# A nanobody against a replication termination protein

The target is a replication termination protein from Bacilli, or possibly one domain of it. The binding site spans helices, strands and a loop.

Target sequence: MGRSTFVIKQRAFLKLYMIHEAEKGRLYGLQILENLQDYFKDLGYRPTKSEVYKSLHELLKDGYLTREPIIKEGTEMQTLYIYRIGDKEKVKAYKDTIKADLDRSIALLKRALKDNYSQKRG

Starting nanobody: QVQLVESGGGLVQPGGSLRLSCAASGFTSNYYIVAWFRQAPGKEREGVSWLSLDVGRTTYVDSVKDRFTISRHNANNTVYLQMNMLKPEDTAIYYCAARPDLDVENTEEDFDYWGQGTQVTVSS

Co-folded model of the target and the binder:
Amino acid sequence: MGRSTFVIKQRAFLKLYMIHEAEKGRLYGLQILENLQDYFKDLGYRPTKSEVYKSLHELLKDGYLTREPIIKEGTEMQTLYIYRIGDKEKVKAYKDTIKADLDRSIALLKRALKDNYSQKRG
Amino acid sequence: QVQLVESGGGLVQPGGSLRLSCAASGFTSNYYIVAWFRQAPGKEREGVSWLSLDVGRTTYVDSVKDRFTISRHNANNTVYLQMNMLKPEDTAIYYCAARPDLDVENTEEDFDYWGQGTQVTVSS
């Protein structure tokens, strides 16, 4: 059913929103899961912890975001981070690619709706 | 893909020392936490020590503080657990594990990659 160029992948979609949040200022890693789940709640989309944090990790590895640790008393077994835009040119190129993926995804889904849910064909 | 192989376990007398090694491959960045867990006979597996490869922060469970040291050799991507002043209650299978270094608690279920384990036995 799914191919690599069919519709936008969940991780690519999530990365777009993490970049969006980082462009607004600072992205706090501790809050990102709940914020995304709340933002898409009305559409019935609840991204998992695994997909959100794997997406964030990939954005770091690929240089789209950078981060710095937050020093906080009582955080004995975890490090907390603030994330920012890293390579701006890379981010722009990524967003252009995702725009194309979004446009294709919308066109495919609209054609499916048109072809399969009209009252009469012909 | 990330792969972890432990070595260095064995039989040692109380008060002795061992150094465990975790040979890691497949890390494409330093954005990982490497940890040691252990499982004693009849008990649940528990975390022992954690190392952030990027930040360098180390953490230890209270029962091993000042006796165990987690460290990393930069050149060959190996993480060590130096265990000193060993006690019979340290007897366990020791596992090396890794996860992405992110803003989540380091509970066992968040670790994606595990080695096969190496036995440490402390007895007279």

Numbering runs sequentially along each chain, not by an antibody scheme. All structures and outcomes here are computed predictions, not measurements. Each mutant is built from and compared with the reference, the best design so far.

## CDR1 and CDR2

Problem: How does Y31K/V55L/T59N, spanning both loops, compare with the start?

Solution: It ranks lower. In the reference, binder Tyr31 lies against the target's Leu60, Lys61 and Arg67, Val55 touches its Tyr81, and Thr59 hydrogen-bonds to its Glu76 backbone. The mutant has no reliable pose. A lysine beside two positive target residues may be unfavorable, but no change is isolated.

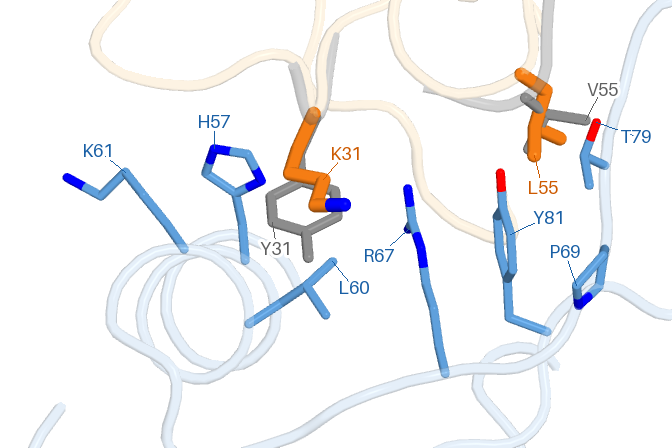
Y31K and V55L with target His57, Leu60, Lys61, Arg67 and Tyr81, showing old side chains in gray, new ones in orange and target residues in blue. These views use one predicted model apiece and draw its polar contacts as dashes; only those that persist from model to model count as bonds in the text.

Problem: What does Y31L do alone?

Solution: It ranks about the same, so the reference stays. Leucine keeps the backbone hydrogen bond to target His57 and the packing on Leu60 and Lys61, while trading contact with Arg67 for contact with His57.

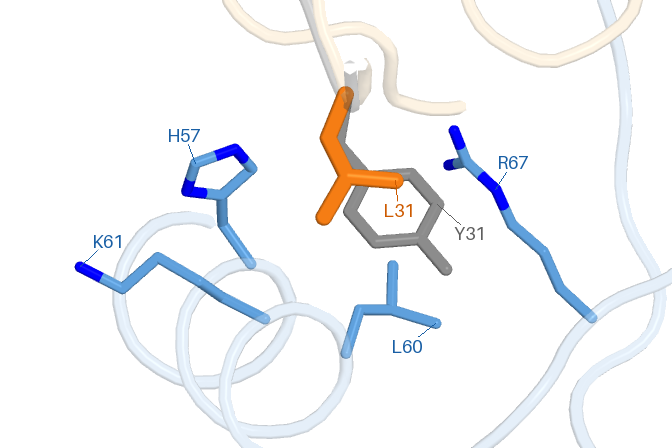
Y31L with target His57, Leu60, Lys61 and Arg67.

## CDR3 and CDR2

Problem: What is the effect of V104I in CDR3?

Solution: It is predicted to bind better and becomes the reference. Like valine, isoleucine rests on target Lys49 and Tyr53, and its backbone adds a hydrogen bond to target Gln78. The extra carbon may seat the loop more snugly.

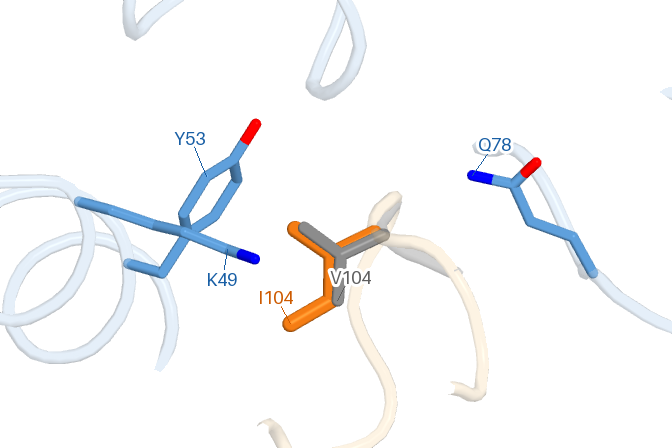
V104I with target Lys49, Tyr53 and Gln78.

Problem: How does V55T/P100D fare, with one change in each loop?

Solution: It is expected to hurt. Binder Thr55 loses valine's contact with target Tyr81. Asp100 hydrogen-bonds to target His57, where proline packed, and touches Tyr53. However, the pose shifts, and despite some new contacts, binder Tyr31 loses its backbone bond to His57. Either change could be responsible.

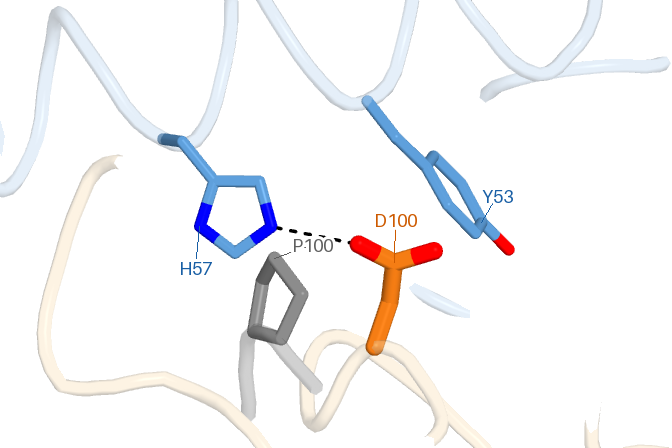
P100D with target Tyr53 and His57.

Problem: Where does D54S/L102V/D103E rank?

Solution: It ranks higher, and all three changes are carried forward. Binder Ser54 replaces a salt bridge to target Arg67 with a hydrogen bond. Val102 keeps leucine's packing on target Tyr53, Leu56 and His57. Glu103 retains hydrogen bonds to the target's Tyr81 backbone and Tyr83, and also reaches Tyr53. Its greater length may help, though the three changes share the credit.

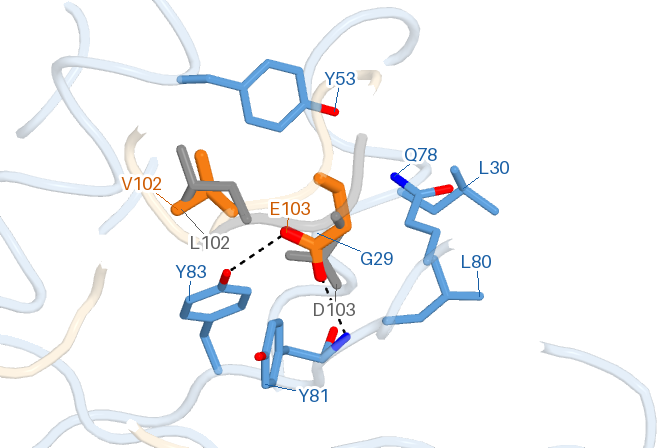
D103E and L102V with target Gly29, Leu30, Tyr53, Tyr81 and Tyr83.

## CDR1 and its neighboring loops

Problem: What follows from S29R/Y31R/R57K, in CDR1 and CDR2?

Solution: The mutant is far less likely to bind, by the model, and has no dependable pose. Both new arginines replace residues near target Lys61, so repulsion is plausible. Lysine may also fail to reproduce the hydrogen bonds from binder Arg57 to target Thr75, Gln78 and Thr79.

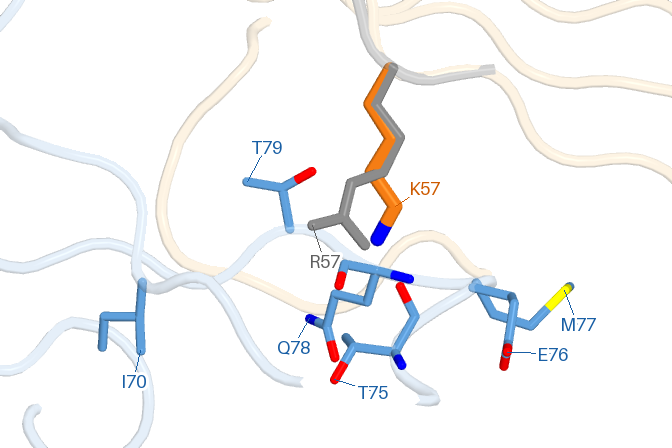
R57K, laid onto the earlier design's pose, with target Thr75, Gln78 and Thr79.

Problem: What about the single CDR1 change Y32Q?

Solution: It is a much poorer predicted binder. Binder Tyr32 packs against target His57, and with glutamine the model finds no convincing pose. A flexible amide is probably a poor substitute for a ring that supports this contact or the loop's shape.

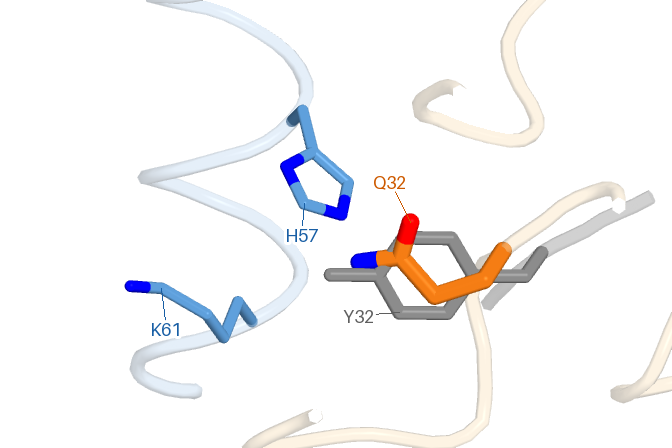
Y32Q with target His57 and Lys61.

Problem: How does Y32T/P100S, pairing CDR1 with CDR3, compare?

Solution: It ranks far lower. Both original residues lean on target His57, and their small polar replacements leave the pose uncertain. Lost packing and the loss of proline's rigidity could each contribute.

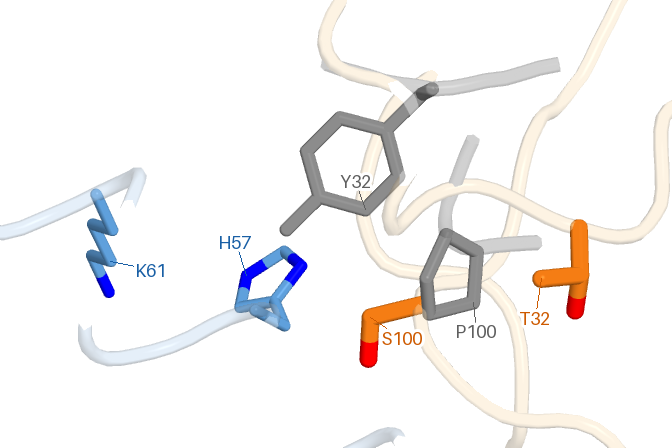
P100S and Y32T with target His57 and Lys61.

Problem: What happens with Y31L/E103P/I104V?

Solution: It is predicted to bind much worse, and no trustworthy pose emerges. Leu31 is tolerated in the starting design, and Val104 undoes an earlier gain. Pro103 is a natural suspect, since it lacks both the carboxylate and the backbone NH available for bonding to target Tyr81 and Tyr83, but it is not tested alone.

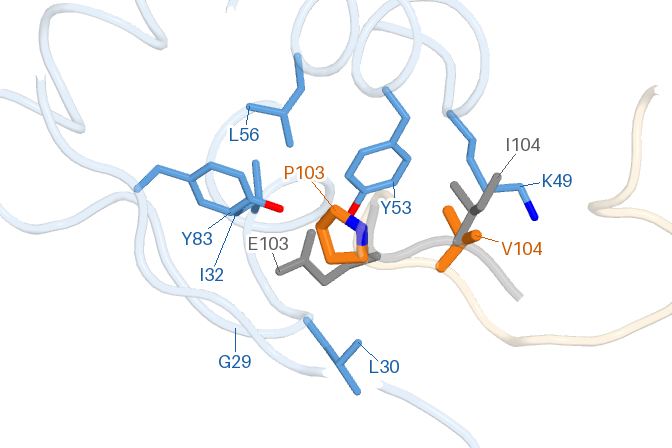
E103P and I104V with target Gly29, Leu30, Lys49, Tyr53 and Tyr83.

## Around CDR3

Problem: How does T59G/E103V/D110S affect the design?

Solution: It is expected to hurt greatly. Binder Val103 still touches target Gly29, Leu30 and Tyr53 but loses Leu80, Tyr81 and Tyr83, including both hydrogen bonds. Gly59 gives up the target's Glu76 and Met77, Ser110 forfeits the salt bridge to its Lys49, and the pose moves. Removing several polar anchors at once probably explains the drop.

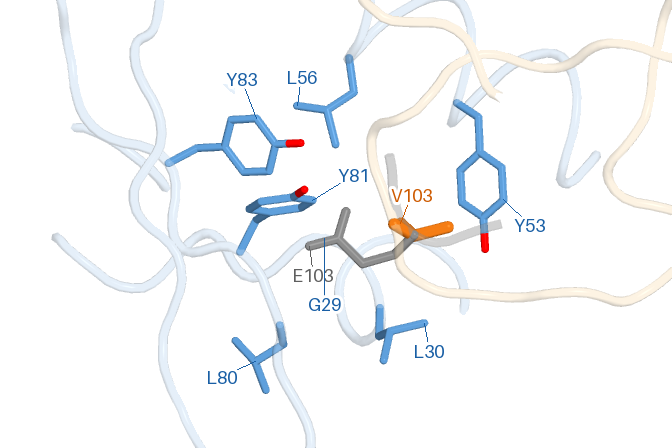
E103V with target Gly29, Leu30, Tyr53, Tyr81 and Tyr83.

Problem: What does the model make of S52Y/P100T/N106W?

Solution: This mutant ranks much lower and cannot be placed with confidence. In the reference, binder Ser52 grazes target Tyr81, Pro100 meets His57, and Asn106 hydrogen-bonds to the Met77 backbone. Two large rings may crowd the interface, although losing the proline could matter too.

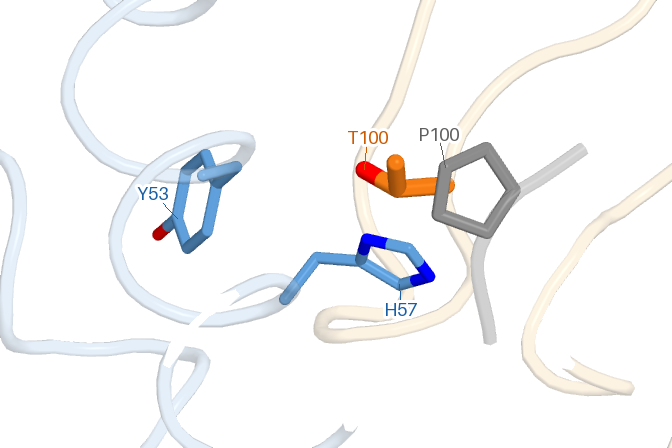
P100T with target Tyr53 and His57.

Problem: Is Y32F/I104S expected to help or hurt?

Solution: It is expected to hurt badly. Binder Phe32 still packs on target His57. Ser104 loses isoleucine's packing on target Lys49 and Tyr53 and its bond to Gln78, forming a backbone hydrogen bond with Thr79 instead. Despite some new contacts nearby, binder Val102 and Glu103 lose target Leu56 and Leu30, respectively. This suggests a loosened CDR3, without clearing Y32F.

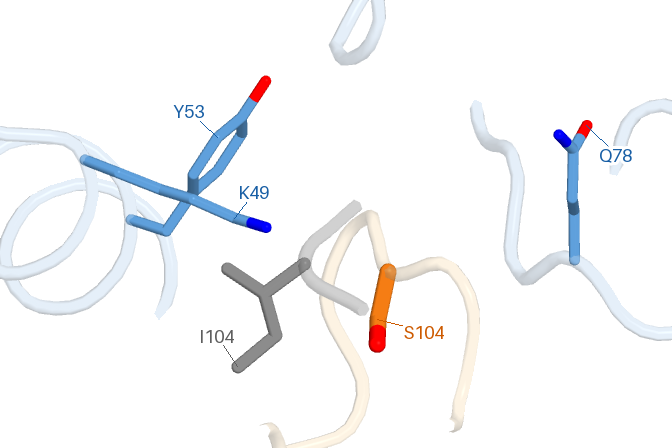
I104S with target Lys49, Tyr53 and Gln78.

## The CDR1 edge

Problem: How does Y31F, which removes only a hydroxyl, fare?

Solution: It is predicted to bind far worse. Phenylalanine keeps the contacts with target His57, Leu60 and Lys61 but loses Arg67, while binder Arg57 moves from target Thr79 to Glu76. The contacts do not explain so large a fall, since Y31L also loses Arg67 yet is neutral in the starting design.

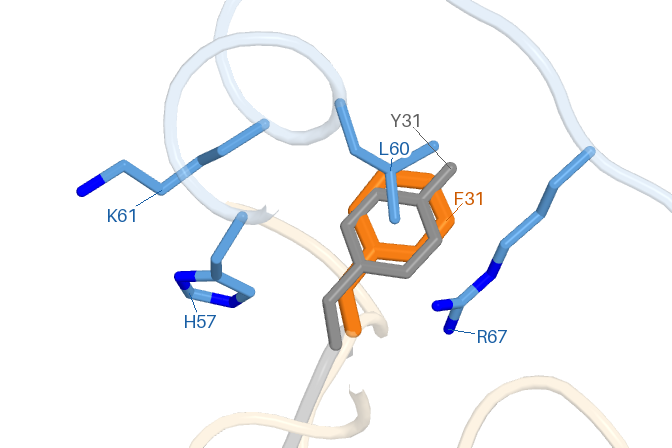
Y31F with target His57, Leu60, Lys61 and Arg67.

Problem: Where does T28E/Y31L/E103W stand?

Solution: It is a far poorer predicted binder, with no credible pose. Binder Thr28 only brushes target Lys61, whereas Glu103 is closely surrounded. Tryptophan may be too bulky there and cannot mimic the carboxylate, though the other two changes may contribute.

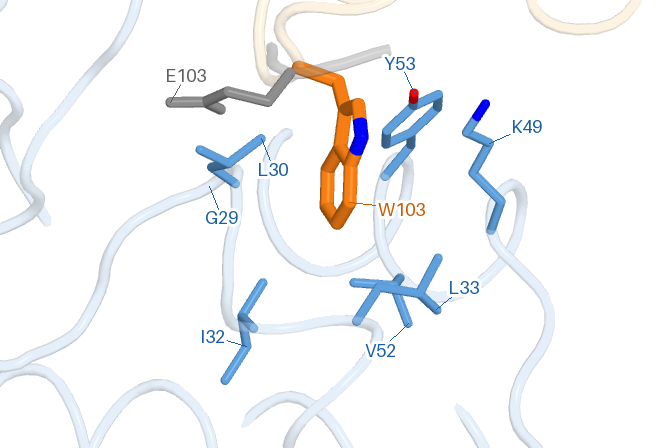
E103W with target Gly29, Leu30, Lys49 and Tyr53.

## Beside the target loop

Problem: What comes of V55I/E105G, in CDR2 and CDR3?

Solution: It is more likely to bind, by the model, and becomes the reference. Binder Ile55 packs on target Thr79 instead of Tyr81. Glu105 makes only glancing contact with target Lys49, whereas Gly105 takes over the backbone hydrogen bond to Gln78 from Ile104. The Ile104 backbone now bonds to Lys49, and binder Pro100 gains target Lys54. Glycine's flexibility may let CDR3 settle, but neither change is isolated.

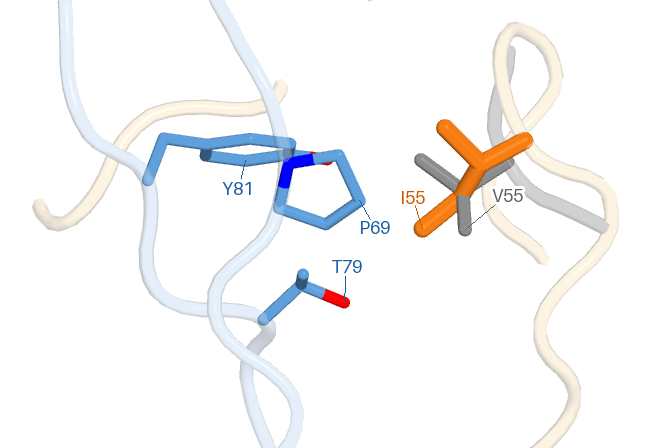
V55I with target Pro69, Thr79 and Tyr81.

## What the target favors

The best design carries D54S/V55I/L102V/D103E/V104I/E105G. It ranks far higher than the start and has a confidently predicted interface.

Final nanobody: QVQLVESGGGLVQPGGSLRLSCAASGFTSNYYIVAWFRQAPGKEREGVSWLSLSIGRTTYVDSVKDRFTISRHNANNTVYLQMNMLKPEDTAIYYCAARPDVEIGNTEEDFDYWGQGTQVTVSS

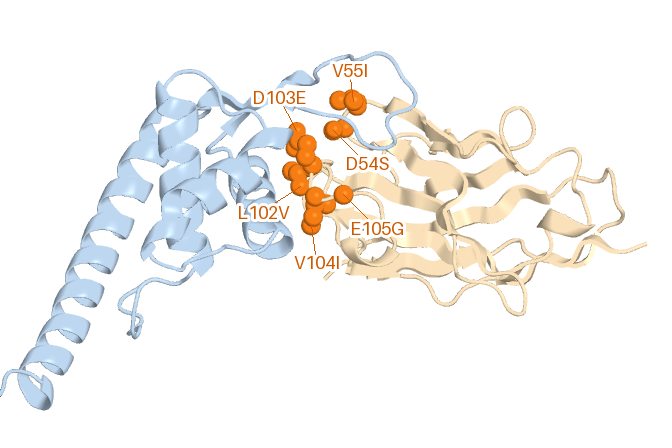
The final complex, with the target in pale blue, the binder in pale orange and side chains that differ from the start as orange spheres.

The predictions favor an interface centered on CDR3. Binder Asp101 pairs with target Arg67, and an acidic residue at 103, glutamate in the best design, bonds to target Tyr81 and Tyr83. Aliphatic side chains at 102 and 104 cover target Tyr53, with isoleucine preferred at 104. Binder Asp110 and Asp112 form salt bridges with target Lys49 and Lys54.

Around target His57, the model favors keeping binder Tyr31, Tyr32 and Pro100. Along the target loop from Glu76 to Thr79, the best design uses Trp50, Ile55 and Thr59 for packing, and Arg57, Asn106 and the Gly105 backbone for hydrogen bonds.

The predictions argue against glutamine at 32 and, in the improved design, phenylalanine at 31. Less certainly, because the changes come in groups, they discourage positive charge near target Lys61, polar replacements for Pro100, nonpolar or bulky residues at 103, and serine at 104.